Biochemist: The target is a DNA binding protein with this sequence: MSKKVSQRFTFPVAKLIFPYIVTPDTEYGEVYQVTICIPTKEQADELVAKMESKDARLKGTIKYTERDGEFLFKVKQKKHVDWMQDGERKSAVMKPIVLTSDNKPYDGPNPWGGSTGEVGILIETQKGARGKGTITALRLRGVRLHEIVSGGDGEDDPLFGGGFTEEEDKPEDVFGEDFDDEDAPI

The starting minibinder is: NKDMEYKKYAIDLLYKGLEYAPKESARALDEMIEDDDLSDSVQDFAFDMLMVLEIQVMQRKLEENQ

Predicted structure:
Amino acid sequence: MSKKVSQRFTFPVAKLIFPYIVTPDTEYGEVYQVTICIPTKEQADELVAKMESKDARLKGTIKYTERDGEFLFKVKQKKHVDWMQDGERKSAVMKPIVLTSDNKPYDGPNPWGGSTGEVGILIETQKGARGKGTITALRLRGVRLHEIVSGGDGEDDPLFGGGFTEEEDKPEDVFGEDFDDEDAPI
Amino acid sequence: NKDMEYKKYAIDLLYKGLEYAPKESARALDEMIEDDDLSDSVQDFAFDMLMVLEIQVMQRKLEENQ
Repeated sequence: MSKKVSQRFTFPVAKLIFPYIVTPDTEYGEVYQVTICIPTKEQADELVAKMESKDARLKGTIKYTERDGEFLFKVKQKKHVDWMQDGERKSAVMKPIVLTSDNKPYDGPNPWGGSTGEVGILIETQKGARGKGTITALRLRGVRLHEIVSGGDGEDDPLFGGGFTEEEDKPEDVFGEDFDDEDAPI
Repeated sequence: NKDMEYKKYAIDLLYKGLEYAPKESARALDEMIEDDDLSDSVQDFAFDMLMVLEIQVMQRKLEENQ
């Protein structure tokens, strides 16, 4: 049985399409998801190389789709995990963390396609169909939105949020952190 | 059977991590994920427990910073 991989990665600011990050897509169960559009093959290949460099078991497993001159990474996270505890059904929700550019909780609806943001993931390997080969899943951890496209007027950043005035002084990369920091409680 | 006991252990690690020891629990869940002696079902469940832990701890961290 091959070992599974658990590795963290954060995509740079990119155009997002089909961003079901606040409410899940329900076509095939309840699944949070977003597609990240990378504008050139060179940049997409650099991202693949960065992800695969994190662990030798990832080599050759990270894939993207080319469409209309763009290079697409689909990132997904099922909403629910369930278990039985003491005869009772328990559930947890794996809802991604969604932030505005100033690291405050985003409280609006799913943004429209064309919004931009940084997407944080957890890279997981699984056996392919019938246990053959290795499939890599990009599990959605969170999104830090930069430019937000939406239909709702209530989606404007507060004046005191200040996110766009701080683009030169970017907030701390929250999704880049993991559990290996000695002074973090996680 | 054994899978159920291992999944119960992963649940205990989640609660321990949420309550007071997130770094220790995350490390233990990573060890379960990479343990070749565990079934795929157990490894997948441990991965889900790690995901829940990471999301909830991160959300708590962000709330504490506000």

Structural biologist: All the structures and binding outcomes here are computed predictions, not measurements.

Biochemist: What does E54Y do to the binder?

Structural biologist: Glu54, in helix 3, forms salt bridges with the target's Arg8 and Arg141 and touches its Phe179. The mutant is predicted to bind more weakly than the start. Tyrosine still meets Phe179 and hydrogen-bonds to Arg141, but a neutral ring probably cannot replace the charge pairing.

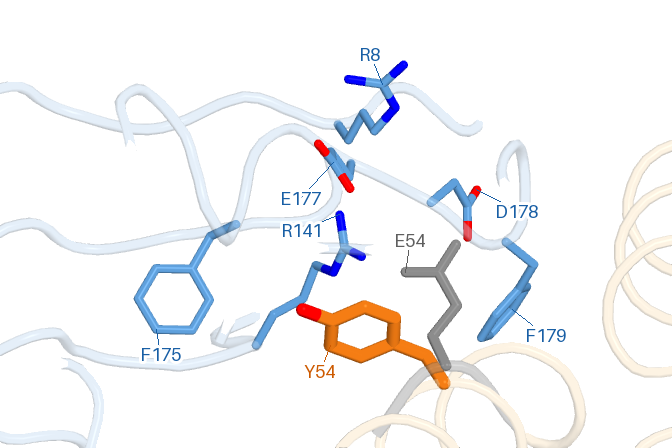
E54Y near target Arg8, Arg141 and Phe179, with the old side chain gray, the new one orange and target residues blue. In every panel, a dashed line is a polar contact in that particular model; the description keeps to bonds found in a majority of the models.

Biochemist: What about D36E+F47M?

Structural biologist: The binder's loop residue Asp36 hydrogen-bonds to the backbone of target Lys3, while Phe47 in helix 3 rests against target Ser6, Leu122, Glu124 and Arg139. Predicted affinity is far lower. No reliable pose emerges, and the pair leaves each substitution's share unclear.

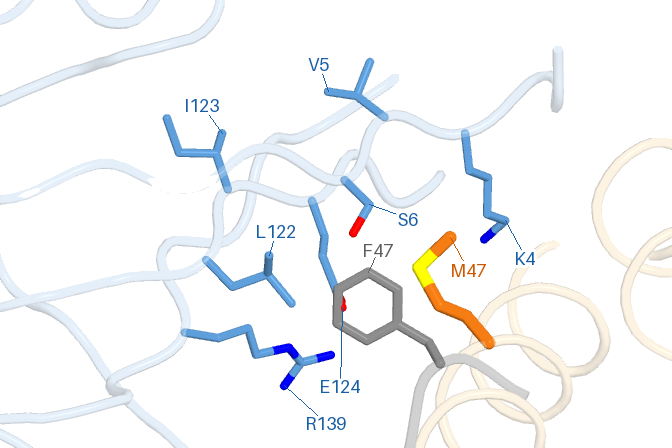
F47M beside target Ser6, Leu122, Glu124 and Arg139.

Biochemist: And Q59F?

Structural biologist: Gln59, late in binder helix 3, touches target Ile97. Phenylalanine is predicted to weaken binding greatly. Its contacts are uncertain, but this site may suit a polar side chain better than a bulky, purely hydrophobic one.

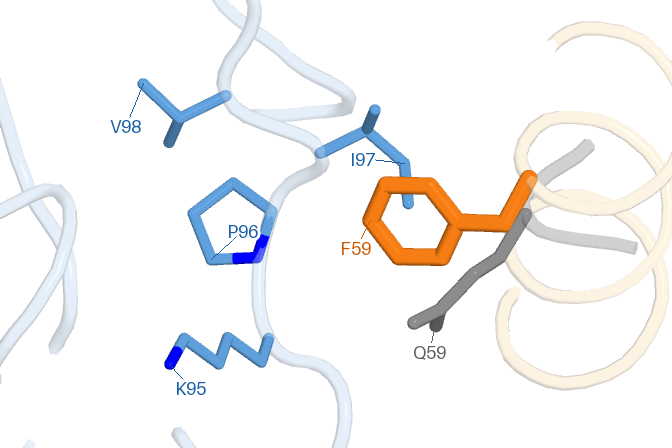
Q59F overlaid on the earlier pose, near target Lys95 and Ile97.

Biochemist: How does M58F fare next door?

Structural biologist: The binder's Met58 lies against target Ile97, Val174 and Phe175. Predicted affinity is essentially unchanged, so the start remains the running best. Phenylalanine contacts target Ile97 and Leu99, apparently trading one patch of hydrophobic packing for another.

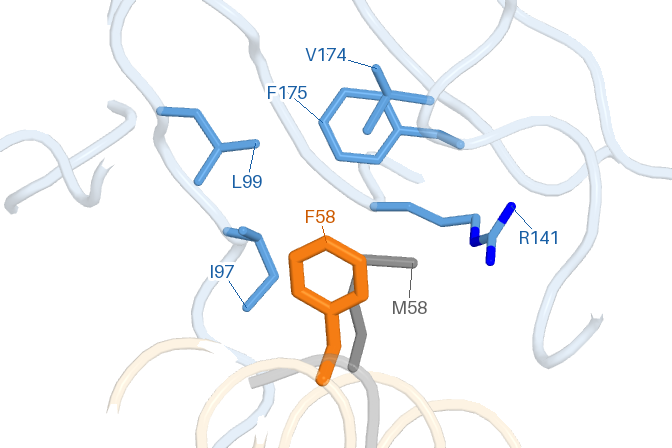
M58F among target Ile97, Leu99, Val174 and Phe175.

Biochemist: What happens with E54K?

Structural biologist: This again replaces the glutamate paired with target Arg8 and Arg141. The mutant is predicted to bind far more weakly and cannot be placed with confidence. Lysine likely turns attraction to those arginines into repulsion.

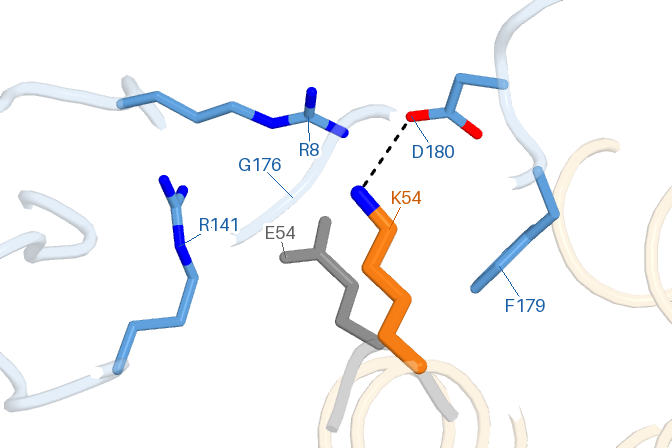
E54K near target Arg8 and Arg141.

Biochemist: And M49Y?

Structural biologist: Met49, in binder helix 3, nestles against target Val81 and Trp83. Predicted affinity is much lower with tyrosine. There is no dependable pose to inspect, though a rigid ring with a hydroxyl may fit this hydrophobic patch less well than flexible methionine.

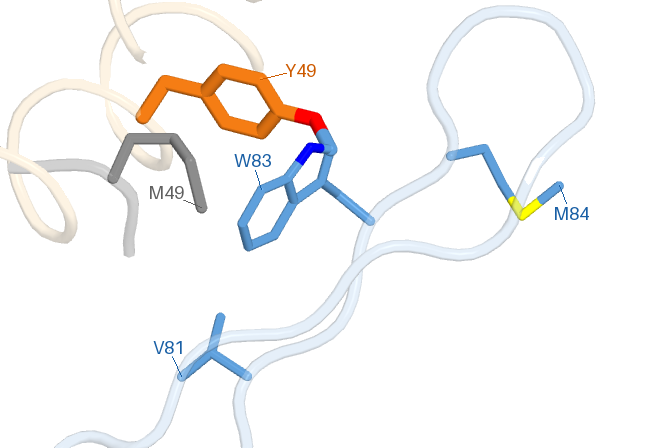
M49Y beside target Val81 and Trp83.

Biochemist: What does F47Q do?

Structural biologist: It removes the binder ring that covers target Ser6, Leu122, Glu124 and Arg139. That is predicted to weaken binding sharply, leaving the complex poorly defined. Polar glutamine presumably cannot match the ring's packing against leucine and the carbon stems of the charged residues.

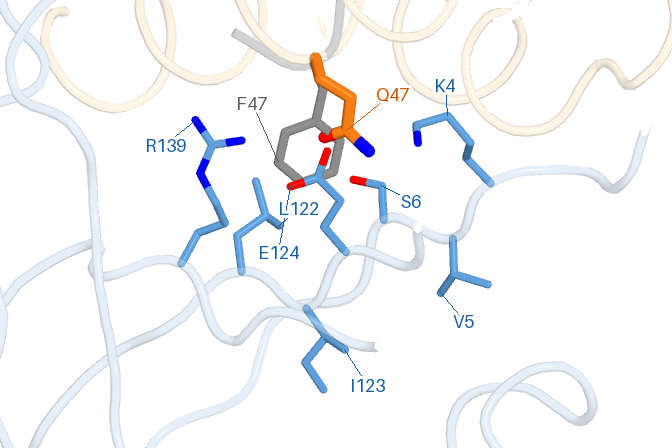
F47Q superimposed on the earlier pose, with target Leu122, Glu124 and Arg139.

Biochemist: How about D36L?

Structural biologist: Asp36 is the binder's loop contact with target Lys3. This mutant is predicted to bind much more weakly. Its placement is unresolved, but leucine offers neither charge nor side-chain hydrogen bonding, which may matter to the contact or to the loop's shape.

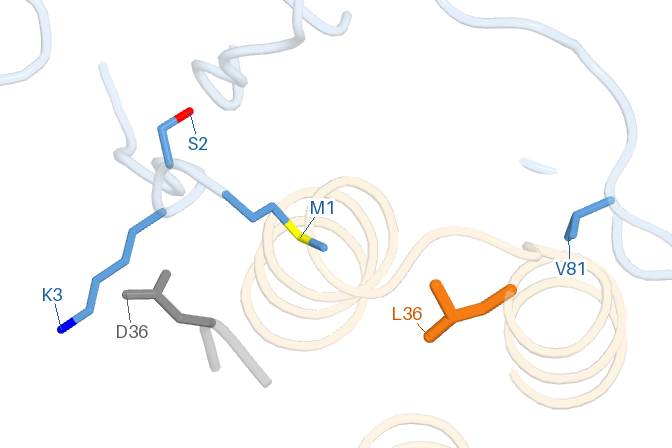
D36L laid onto the earlier pose, near target Ser2 and Lys3.

Biochemist: And S39F+D44W?

Structural biologist: The binder's loop residue Ser39 has no consistent target partner. Asp44, in helix 3, forms a salt bridge with target Lys4 but sits near the similarly charged target Glu124. Predicted affinity is far lower, with no trustworthy pose. Added bulk or the lost charge could be responsible, and neither substitution can be singled out.

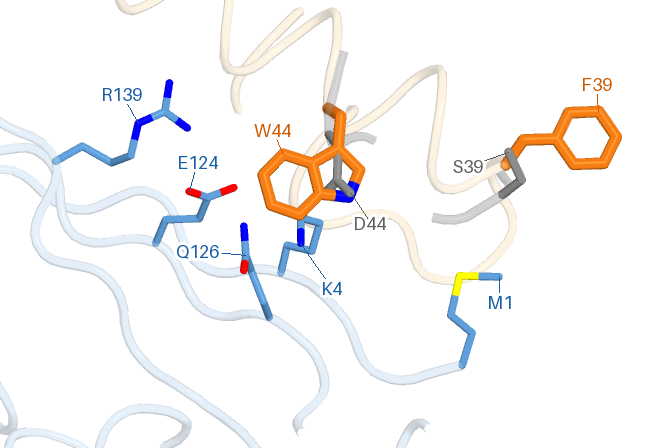
S39F+D44W overlaid on the earlier pose, near target Lys4 and Glu124.

Biochemist: What about P22V?

Structural biologist: Pro22, in binder helix 2, touches target Ile186. Valine is predicted to weaken binding greatly, and no reliable contacts are available to explain why. Proline's constrained backbone may help position the helix.

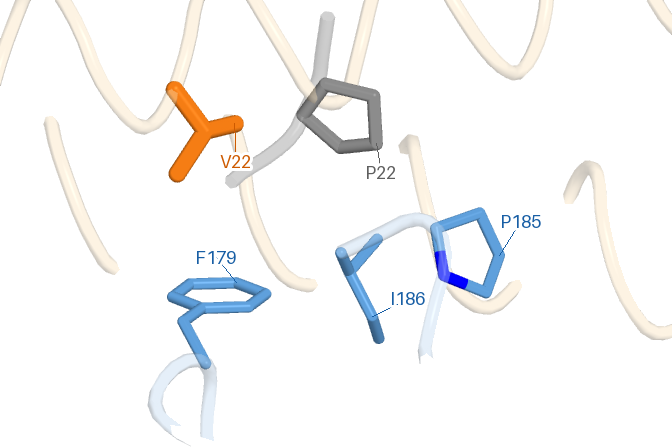
P22V superimposed on the earlier pose, near target Phe179 and Ile186.

Biochemist: What comes of K2E+E34Q?

Structural biologist: Lys2, in binder helix 1, makes no lasting target contact, while Glu34 in helix 2 forms a salt bridge with target Arg57. The mutant is predicted to bind more tightly and becomes the running best, carrying both substitutions forward. Glu2 also lacks a partner, Gln34 touches target Lys3, and binder Asp30 loses its hydrogen bond to target Ser6. These contacts don't explain the gain, and neither substitution can be credited alone.

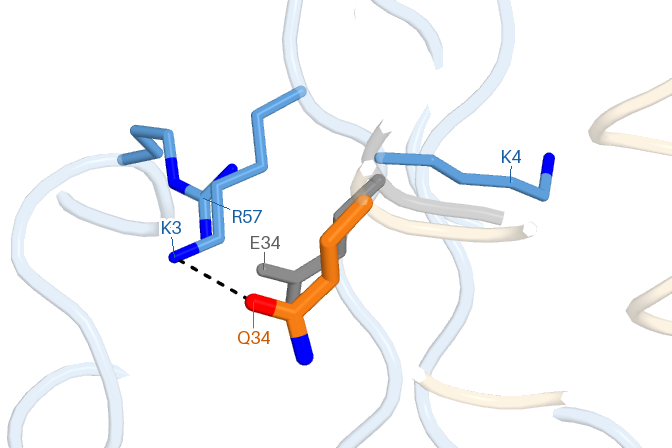
E34Q near target Lys3, Lys4 and Arg57.

Biochemist: On that background, what does Q59H do?

Structural biologist: It replaces the glutamine resting on target Ile97. Predicted affinity is higher, so His59 joins the running best. It keeps that contact and hydrogen-bonds to the backbone of target Lys95. Nearby, binder Leu62 gains contact with Ile97 as binder Ile55 loses it. Histidine's ability to both pack and hydrogen-bond may be what separates it from phenylalanine here.

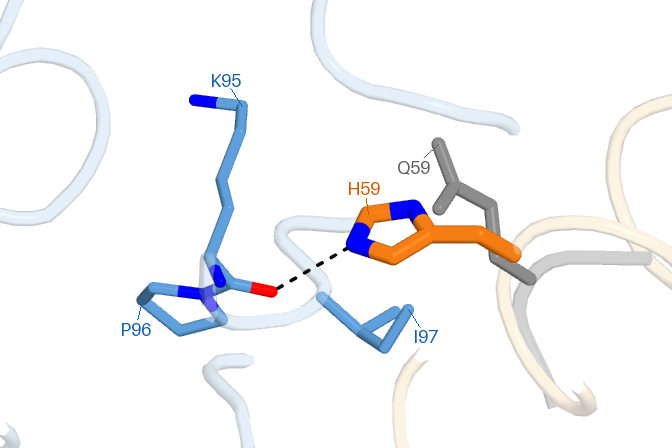
Q59H beside target Lys95, Pro96 and Ile97.

Biochemist: And Q43R?

Structural biologist: Gln43, in binder helix 3, leans on target Lys4. Arginine is predicted to strengthen binding and is kept. Its own surroundings don't explain this, since it lies near the target's positive Arg57 and Lys127. The benefit may be indirect: binder Asp36 gains a salt bridge with Arg57, and binder Asp30 and Phe47 reach target Val5 and Ile123, respectively, although binder Asp44 loses its bridge to Lys4.

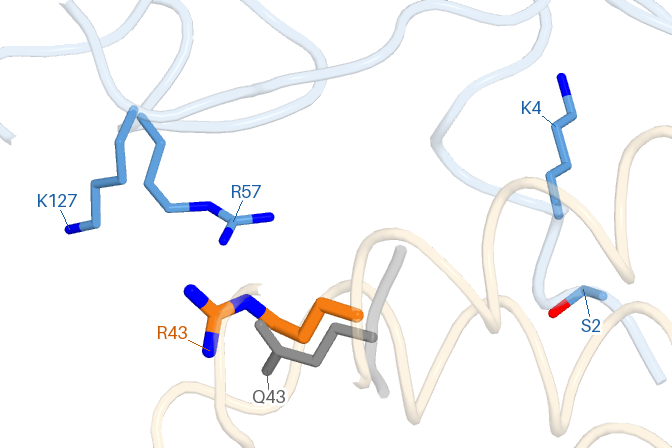
Q43R among target Lys4, Arg57 and Lys127.

Biochemist: How does L53G fare?

Structural biologist: Leu53, in binder helix 3, only grazes target Ile186. The mutant is predicted to bind more weakly than the running best. Glycine has no stable target contact, and binder Tyr15, Asp36 and Leu50 lose interactions with target Trp83, Arg57 and Leu122, respectively. Such scattered losses suggest that glycine loosens the helix.

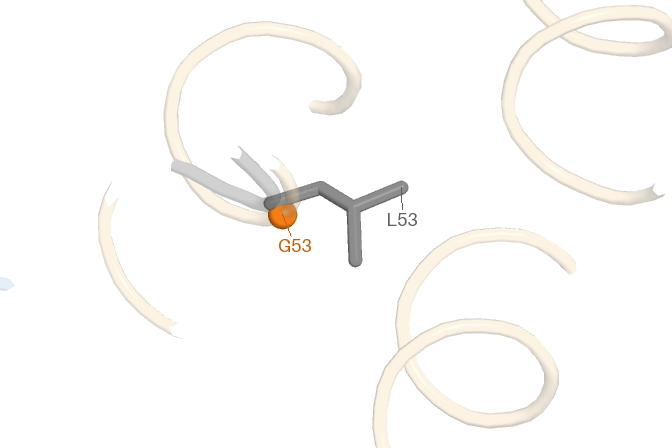
L53G, with no target residue near enough to be drawn.

Biochemist: What about D40R?

Structural biologist: Asp40, early in binder helix 3, sits against target Lys127. Predicted affinity is far lower with arginine, which finds no regular partner as the binder shifts position. Repulsion from Lys127, and perhaps from the binder's own Arg43, is a plausible cause.

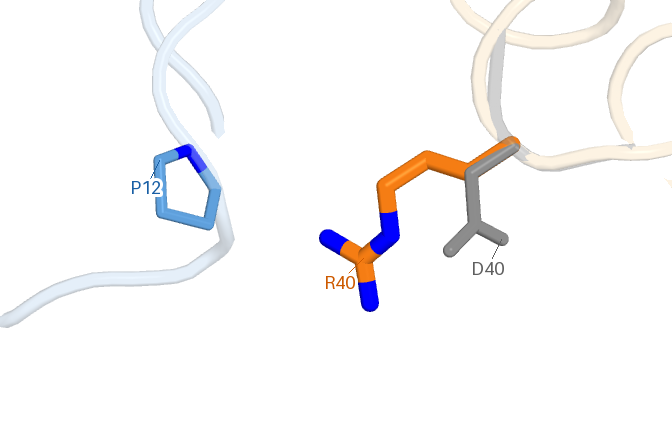
D40R near target Pro12, with the old binder laid onto the mutant's pose.

Biochemist: Which design is best overall?

Structural biologist: The one carrying K2E+E34Q+Q43R+Q59H, which is predicted to bind far more tightly than the start and has a confidently modelled interface. Its sequence is: NEDMEYKKYAIDLLYKGLEYAPKESARALDEMIQDDDLSDSVRDFAFDMLMVLEIQVMHRKLEENQ

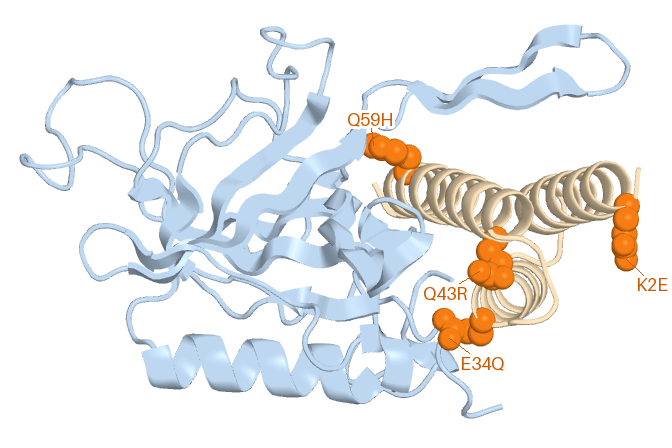
The whole final complex, with the target pale blue, the binder pale orange and the side chains of K2E+E34Q+Q43R+Q59H as orange spheres.

Biochemist: So what does this target want from a binder?

Structural biologist: The predictions favor an intact helix 3 with a hydrophobic face against the target's strands. The binder's aromatic Phe47 covers target Leu122, its flexible Met49 meets target Trp83, and its Met51, Val52 and Ile55 gather around target Met94. Helix 1 adds packing on Trp83, and binder position 58 accepts methionine or phenylalanine.

Around that face, they favor acidic binder residues opposite basic target ones: Glu54 by Arg8 and Arg141, Asp36 by Arg57, and Asp40 by Lys127. Binder position 59 does best with histidine, which can pack and also hydrogen-bond to the target's backbone. The binder's Arg43 and its Glu2 and Gln34 pair are favored too, for less clear reasons.

The predictions argue against positive charge at binder positions 40 and 54, leucine at 36, glutamine at 47, tyrosine at 49 or 54, and phenylalanine at 59. They also favor keeping the binder's Pro22 and Leu53, which touch little of the target but may hold the interface in shape.